Tuning a nanobody against a LytTR-type domain

The starting design is a 123-residue nanobody set against the HTH LytTR-type domain-containing protein of Chitinophaga caeni. Every structure and binding outcome here is a prediction from modelled complexes, not a measurement.

The target sequence: MSSRISYFYRDGNNVFIRLITGDDYILNQSLDAIETRLDNRYFFRVTRYMIANHDAIIAYHPLKHGKLGLTLRPEYREPVYVSKPTARKFKQWFEV

The starting nanobody: QVQLVESGGGLVQAGGSLRLSCAASGFTLSNYYNGWYRQAPGKEREFVAAIGPGDGGTYYADSVKGRFTISRDNAKNTVYLQMNSLKPEDTAVYYCAVFVFNFRVSTDLSIYWGQGTQVTVSS

The predicted pose of the binder on its target:
């Protein structure tokens, strides 16, 4: 049985895989380690605590101070922001 | 073909111990994330413990920390769950799982489950 990965995220001391279905599974690897194994055409480190699949990002919108807010599928429990220093690289990656 | 076979379940008195085994064939367990999950009657399957690939770390649900230990014997291609100080609320069917992903060809996760082994803890 397989399903699309939406994003990897850190919560406390655990890193989770969240699937498009909304199911979570603990993955005992740091986001840094996971990032080195990922194809950057499909995945982007959107924040310190999250690596998102291109397919999981429905939209982004500008916020104050140069940040971007993300609309994710499935929704994350709190707002997810791309920082000002990362915003240009994120837009270039997302809009290819 | 991939196969996971759990064993070691049974009936035990509260305070007792059991050791579950999950023997794998068709792949090498140490290449992947391995986990134990459990499902009590009428409840959703819940996470118990996990061990990462290679020399990866171990993680536990709060309800089992200090009582359960996950380990892996790479020569036998088997993952274990040592369960000590068992309580009636540990009663469930226990499943082992292997998380298989190849990020170079797909953004999908494949999860392989064993058939489950019953653990019953009597008061």

Numbering runs sequentially along each chain, without an antibody scheme. The binder's CDR3 loop lies along the target's first strand, where binder Thr107, Leu109 and Ile111 make backbone hydrogen bonds to target Ile5, Ser3 and Met1. Binder Asp108 forms a salt bridge with target Arg4, and binder Phe103 reaches toward a helix. Other binder aromatics, from the CDRs and framework, cover the target from Tyr25 to Asn28. Each mutant is built on the running best, initially this design, and compared with it.

1. Do Gly52Thr and Leu109Phe help, hurt or make no difference? They are predicted to hurt. Binder Gly52, in CDR2, has no steady contact, while Leu109 nestles against target Ile5, Ile17 and Leu19. The mutant cannot be placed on the target with confidence. A rigid ring may crowd that hydrophobic patch, but either replacement could be responsible.

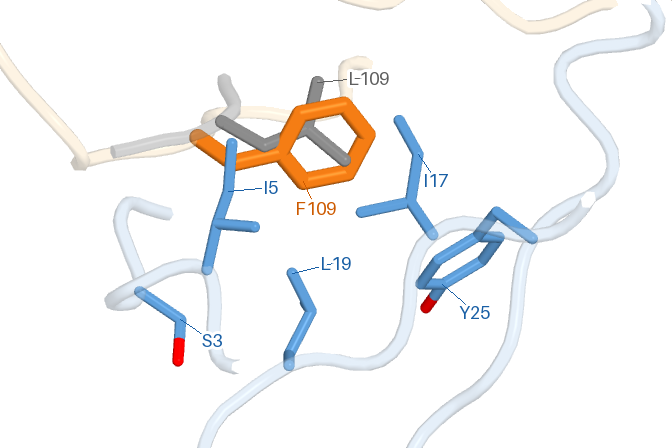
Leu109Phe near target Ile5, Ile17 and Leu19, with the old side chain gray, the new one orange and target residues blue. Throughout, dashed lines are the polar contacts of just the one model drawn; the discussion ignores those that don't recur across predictions.

2. Is the Tyr33Ser, Phe99Ser mutant worth making for tighter binding? Probably not, since predicted binding is about the same. At CDR1 position 33, serine gives up tyrosine's contacts with target Leu27 and Asn28 and hydrogen-bonds to the Ile26 backbone. Binder Ser99 only grazes target Tyr25, where the phenylalanine rested. Binder Phe101 trades target Leu27 for Ile5, Phe8 and Leu38, which may compensate. Neither replacement is kept.

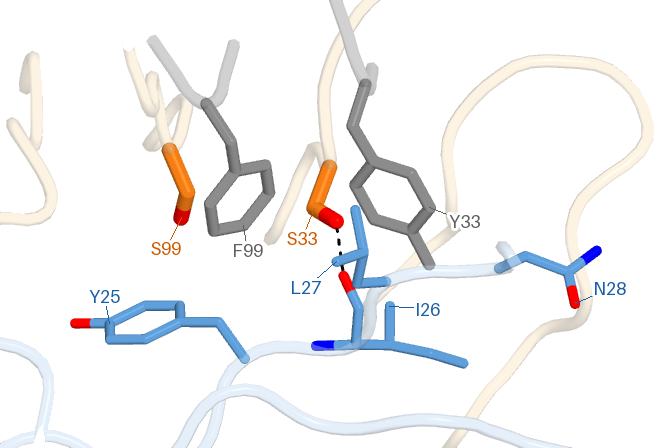
Tyr33Ser and Phe99Ser beside target Tyr25, Ile26, Leu27 and Asn28.

3. Do Gly52Ser and Leu109Val damage binding? No, predicted binding improves, and this mutant becomes the running best. Binder Ser52 brushes target Gln29. The shorter Val109 keeps the backbone bond to target Ser3 and the packing against Ile5 and Leu19, but loses Ile17. Binder Tyr37 leaves target Tyr25 for a hydrogen bond to the Ile26 backbone. These shifts offer no clear reason for the gain.

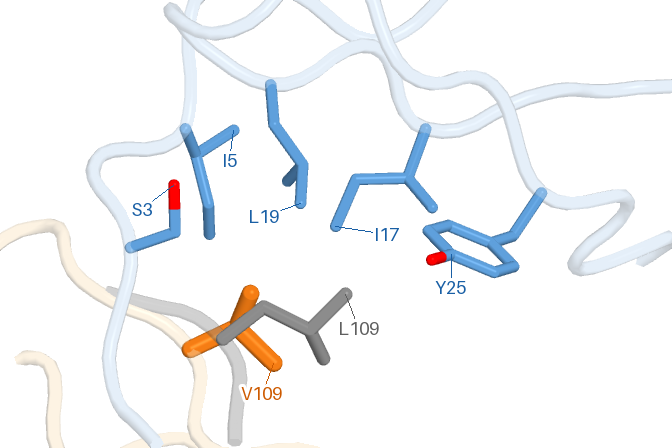
Leu109Val among target Ser3, Ile5, Ile17 and Leu19.

4. Would the Gly56Ser, Phe99Asp, Thr107Arg mutant be preferred over the running best? No, it is predicted to bind far worse, and no reliable complex emerges. Binder Gly56 has no steady partner, but Phe99 lies against target Tyr25 and Leu27, and Thr107 sits by target Arg4, Tyr42, Phe43 and Asn53. A carboxylate on a greasy surface could be costly, as could a long positive side chain near another arginine. This mutant cannot separate those effects.

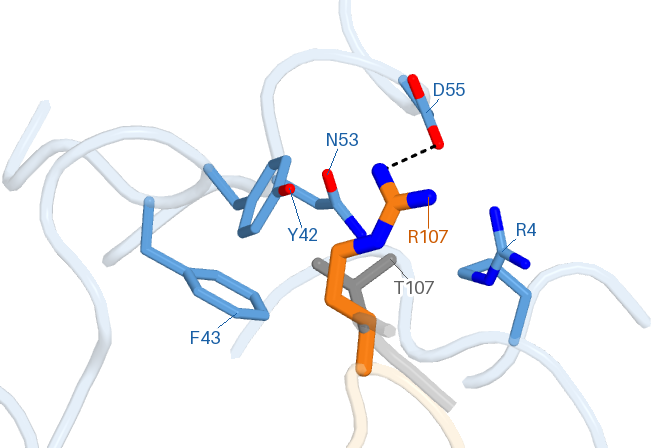
Thr107Arg near target Arg4, Tyr42, Phe43 and Asn53.

5. Is the effect of Val109Leu on affinity positive, negative or null? It is predicted to be positive, so leucine returns to the running best. It holds valine's contacts and also reaches target Ile17 and Tyr25, probably filling the patch more completely. Binder Tyr33 gains hydrogen bonds to target Asn28, while binder Thr107 lets go of target Asn53. Only Gly52Ser now differs from the start, which points to that serine as the source of the earlier gain.

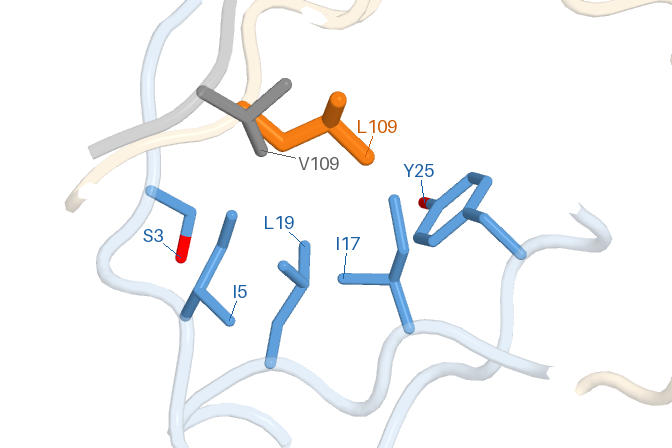
Val109Leu among target Ile5, Ile17, Leu19 and Tyr25.

6. How would Thr107Ile, Leu109Ile and Ser110Gln change engagement with the target? They are expected to weaken it greatly, and the modelled binder finds no dependable position. All lie in the CDR3 stretch that pairs with the target's first strand, where binder Ser110 hydrogen-bonds to target Ser2. Added bulk or altered branching might disturb that pairing, though no single replacement can be blamed.

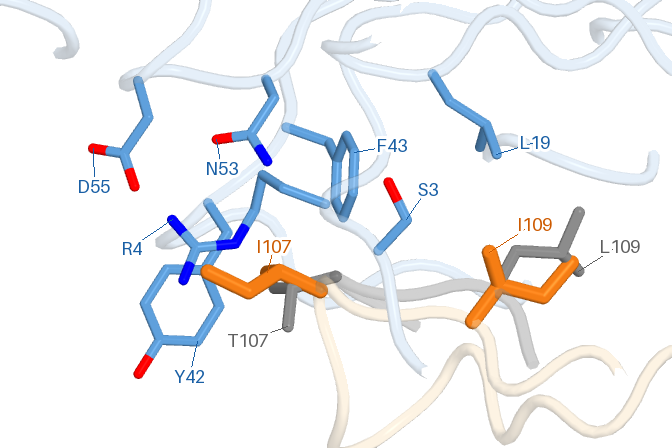
Leu109Ile and Thr107Ile near target Ser3, Arg4, Leu19, Tyr42 and Phe43.

7. Are Tyr33His and Asp108Thr helpful, harmful or neutral? They are very harmful to predicted binding. Binder His33 still meets target Leu27 and Asn28, but loses Ile26 and the bond to the Asn28 backbone. Binder Thr108 stays against target Ser3 and Arg4 without the charge for a salt bridge, and binder Phe103 slips off target Gln29 and Ile34. Since a mutant with serine at 33 held up, the lost charge pair is a plausible but unproven cause.

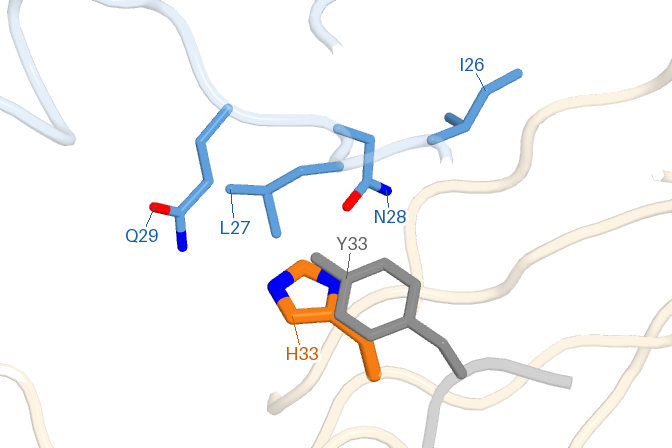
Tyr33His beside target Ile26, Leu27, Asn28 and Gln29.

8. Does the Tyr33Gln, Phe103Glu, Ile111Ala mutant merit synthesis for a tighter grip? No, it is predicted to bind worse. Binder Glu103 gains a salt bridge with target Arg37 but drops phenylalanine's contacts with Gln29 and Leu38. Binder Gln33 retreats from target Leu27 and Asn28, holding only Ile26. Binder Ala111 keeps its backbone bond but no longer reaches target Tyr25. The new charge pair apparently cannot repay the combined loss of packing.

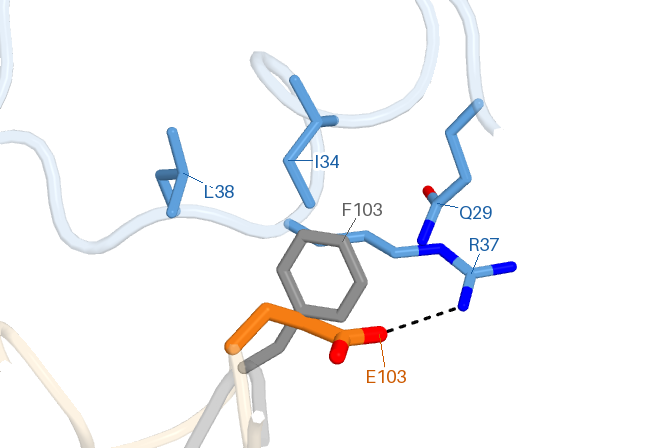
Phe103Glu facing target Gln29, Ile34, Arg37 and Leu38.

9. Does binding suffer with Gly57Ser, Tyr59His and Phe99Tyr? It does not; predicted binding improves, and all three enter the running best. Binder Tyr99 stays on target Tyr25 while its added hydroxyl allows a hydrogen bond to the Ile26 backbone. In CDR2, His59 retains packing on target Ile26 and Asn28 and hydrogen-bonds to Asn14, while Ser57 skims target Asn28. Adding polar bonds while keeping the rings may explain the gain, but the credit cannot be divided here.

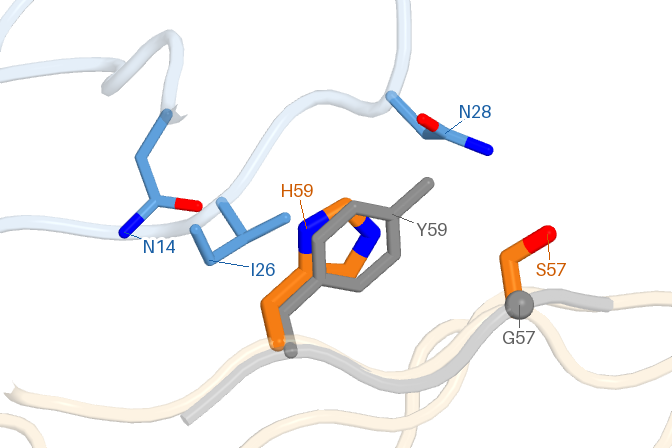
Tyr59His and Gly57Ser near target Asn14, Ile26 and Asn28.

10. Would the Tyr33Thr, Phe103Ile, Ser110Leu mutant beat the running best? No, the running best is predicted to bind far better. Binder Ile103 touches only target Leu38, where the ring also covered Gln29, Ile34 and Arg37. Binder Thr33 exchanges target Ile26 and Asn28 for a hydrogen bond to Gln29, and the binder's framework loses contacts with target Phe16 and Tyr25. Binder Leu110 gains packing on target Met1 and Ser2, seemingly too little to offset this broad rearrangement.

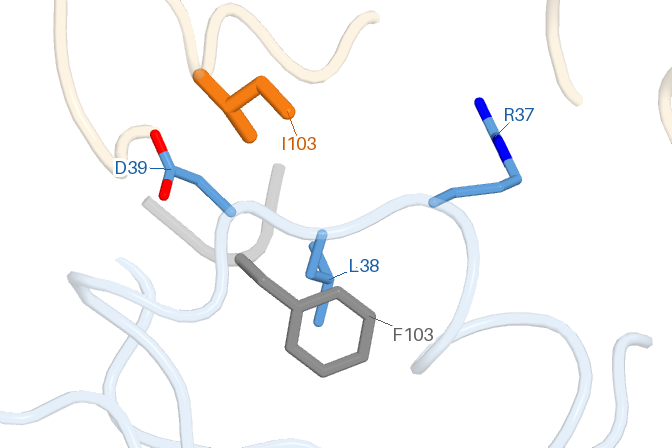
Phe103Ile near target Arg37 and Leu38, with the old binder overlaid on the new pose.

11. Do Tyr33Trp, Leu109Ile and Ser110Tyr raise affinity, lower it or leave it alone? They lower predicted affinity sharply. Binder Trp33 covers the same target residues as tyrosine but lacks its bond to the Asn28 backbone. Binder Ile109 preserves leucine's contacts, Tyr110 leans on target Ser2, and binder Thr107 loses its backbone bond to target Arg4. Such modest changes do not explain so large a drop.

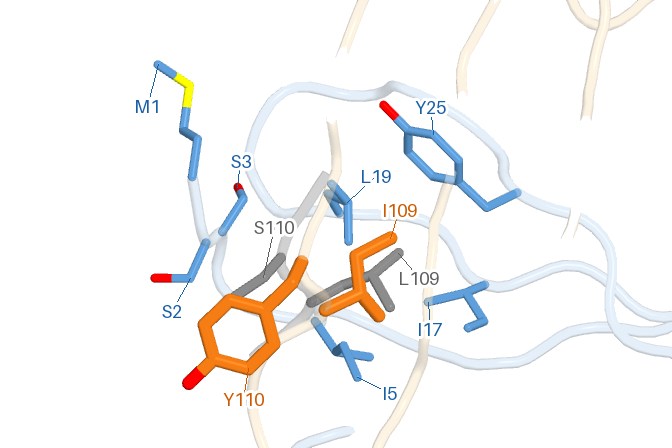
Leu109Ile and Ser110Tyr near target Ser2, Ser3, Ile5, Ile17 and Leu19.

12. How would Thr107Ser change the binder's hold on the target? Predicted engagement is essentially unchanged, so threonine stays. Without the methyl group, binder Ser107 loses packing against target Tyr42 and Phe43, yet its backbone still bonds to target Arg4 and Ile5. This suggests that the main-chain bonds matter more here than side-chain packing.

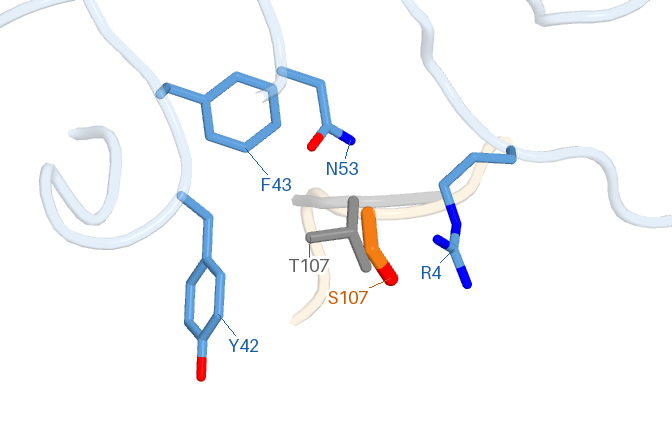
Thr107Ser near target Arg4, Tyr42 and Phe43.

13. Do Val105Ser and Ile111Met help, hurt or do neither? They are predicted to help, and both join the running best. Binder Met111 keeps isoleucine's backbone bond to target Met1 and its contact with Tyr25, and its longer, flexible side chain now packs against Met1 too. Binder position 105 has no steady contact before or after. Methionine offers the visible explanation, although serine could contribute through the loop's shape.

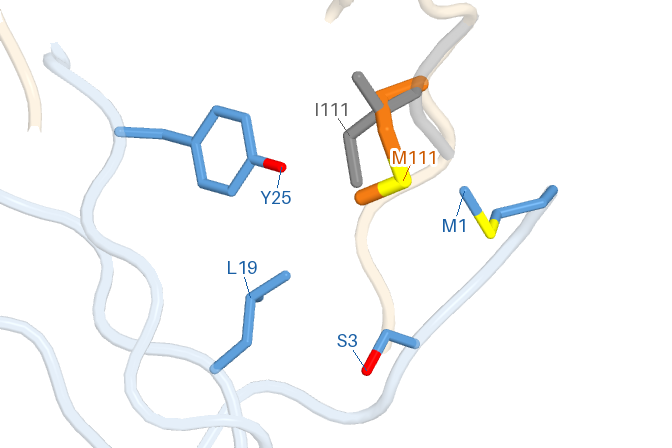
Ile111Met near target Met1, Ser3, Leu19 and Tyr25.

14. Is Leu109His worth synthesizing to tighten binding? No, it is expected to bind far worse. Binder Leu109 sits among target Ile5, Ile17, Leu19 and Tyr25, and with histidine there the binder has no trustworthy modelled position. This lone replacement suggests that the patch rejects a polar ring, which would give up water without finding good partners.

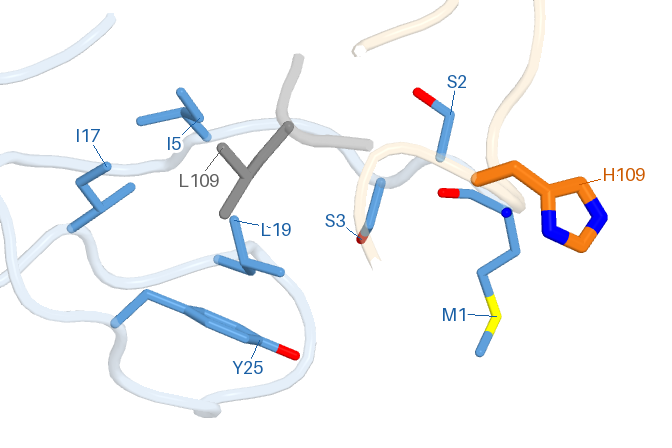
Leu109His near target Ile5, Ile17, Leu19 and Tyr25, with the mutant superimposed on the earlier design's pose.

15. Does Phe103Tyr damage binding? No, predicted binding holds steady. The binder's ring still covers target Gln29, Ile34, Arg37 and Leu38, and tyrosine adds a hydrogen bond to Gln29. That bond may merely replace one with water. Phenylalanine stays.

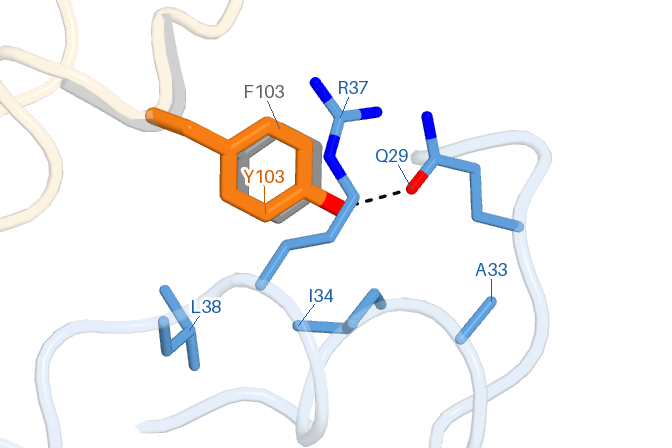
Phe103Tyr facing target Gln29, Ile34, Arg37 and Leu38.

16. Is the Ser52Thr, Ser57Leu, Phe101Arg mutant preferable to the running best? No, its predicted binding is far poorer, with no convincing docked arrangement. Both binder serines only brush target Asn28, whereas binder Phe101 lies against target Ile5, Phe8, Ile17 and Leu27. Burying a charge there is a likely problem. However, Thr52 also appeared in the first mutant, which likewise could not be placed, so the blame remains open.

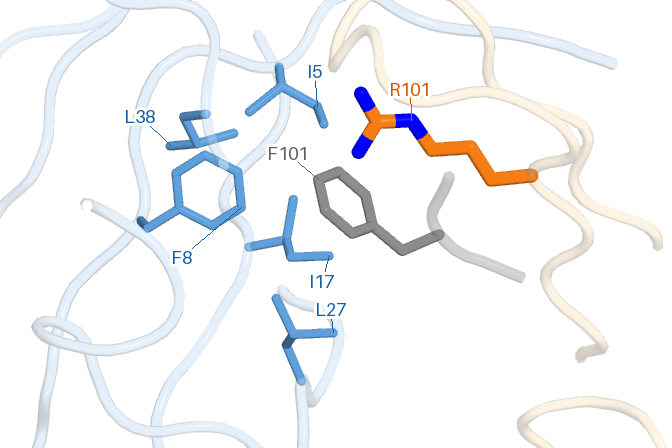
Phe101Arg near target Ile5, Phe8, Ile17 and Leu27, with the mutant laid over the earlier design's pose.

17. Is the effect of His59Tyr on affinity positive, negative or null? It is predicted to be about null, and histidine stays. Either binder ring rests on target Ile26 and Asn28. Tyrosine adds a hydrogen bond to Asn28, while binder Tyr60 loses its backbone bond to target Asn14 and binder Leu109 loses target Ile17. This even trade suggests that the ninth mutant's gain owed more to Ser57 or Tyr99.

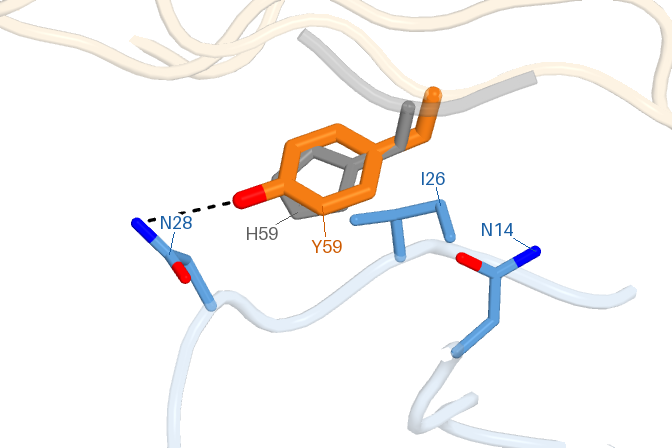
His59Tyr beside target Asn14, Ile26 and Asn28.

The overall best is the thirteenth mutant, carrying Gly52Ser, Gly57Ser, Tyr59His, Phe99Tyr, Val105Ser and Ile111Met. It is predicted to bind far better than the start, with a confidently modelled interface.

Its sequence: QVQLVESGGGLVQAGGSLRLSCAASGFTLSNYYNGWYRQAPGKEREFVAAISPGDGSTHYADSVKGRFTISRDNAKNTVYLQMNSLKPEDTAVYYCAVYVFNFRSSTDLSMYWGQGTQVTVSS

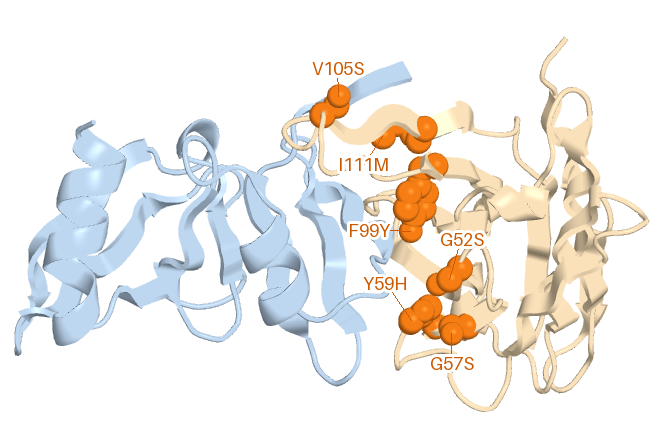
The final complex, with the target pale blue, the binder pale orange and side chains that differ from the start as orange spheres.

What does this target want? The predictions favor a CDR3 that pairs with the target's first strand through binder positions 107, 109 and 111. That means a small threonine or serine at 107, leucine at 109 for the patch around target Ile5, Ile17 and Leu19, and probably methionine at 111. The best models also keep binder Asp108 opposite target Arg4, binder Phe101 on the hydrophobic surface, and phenylalanine or tyrosine at 103 against the helix.

Around target Tyr25 to Asn28, the favored binder has tyrosines at 33 and 99, though neither appears indispensable, with serine at 52 and either histidine or tyrosine at 59. The predictions argue most directly against a polar ring at binder position 109. On evidence from combined replacements, they also discourage charges at 99, 101, 103 or 107, larger side chains at 110, and giving up the salt bridge at 108.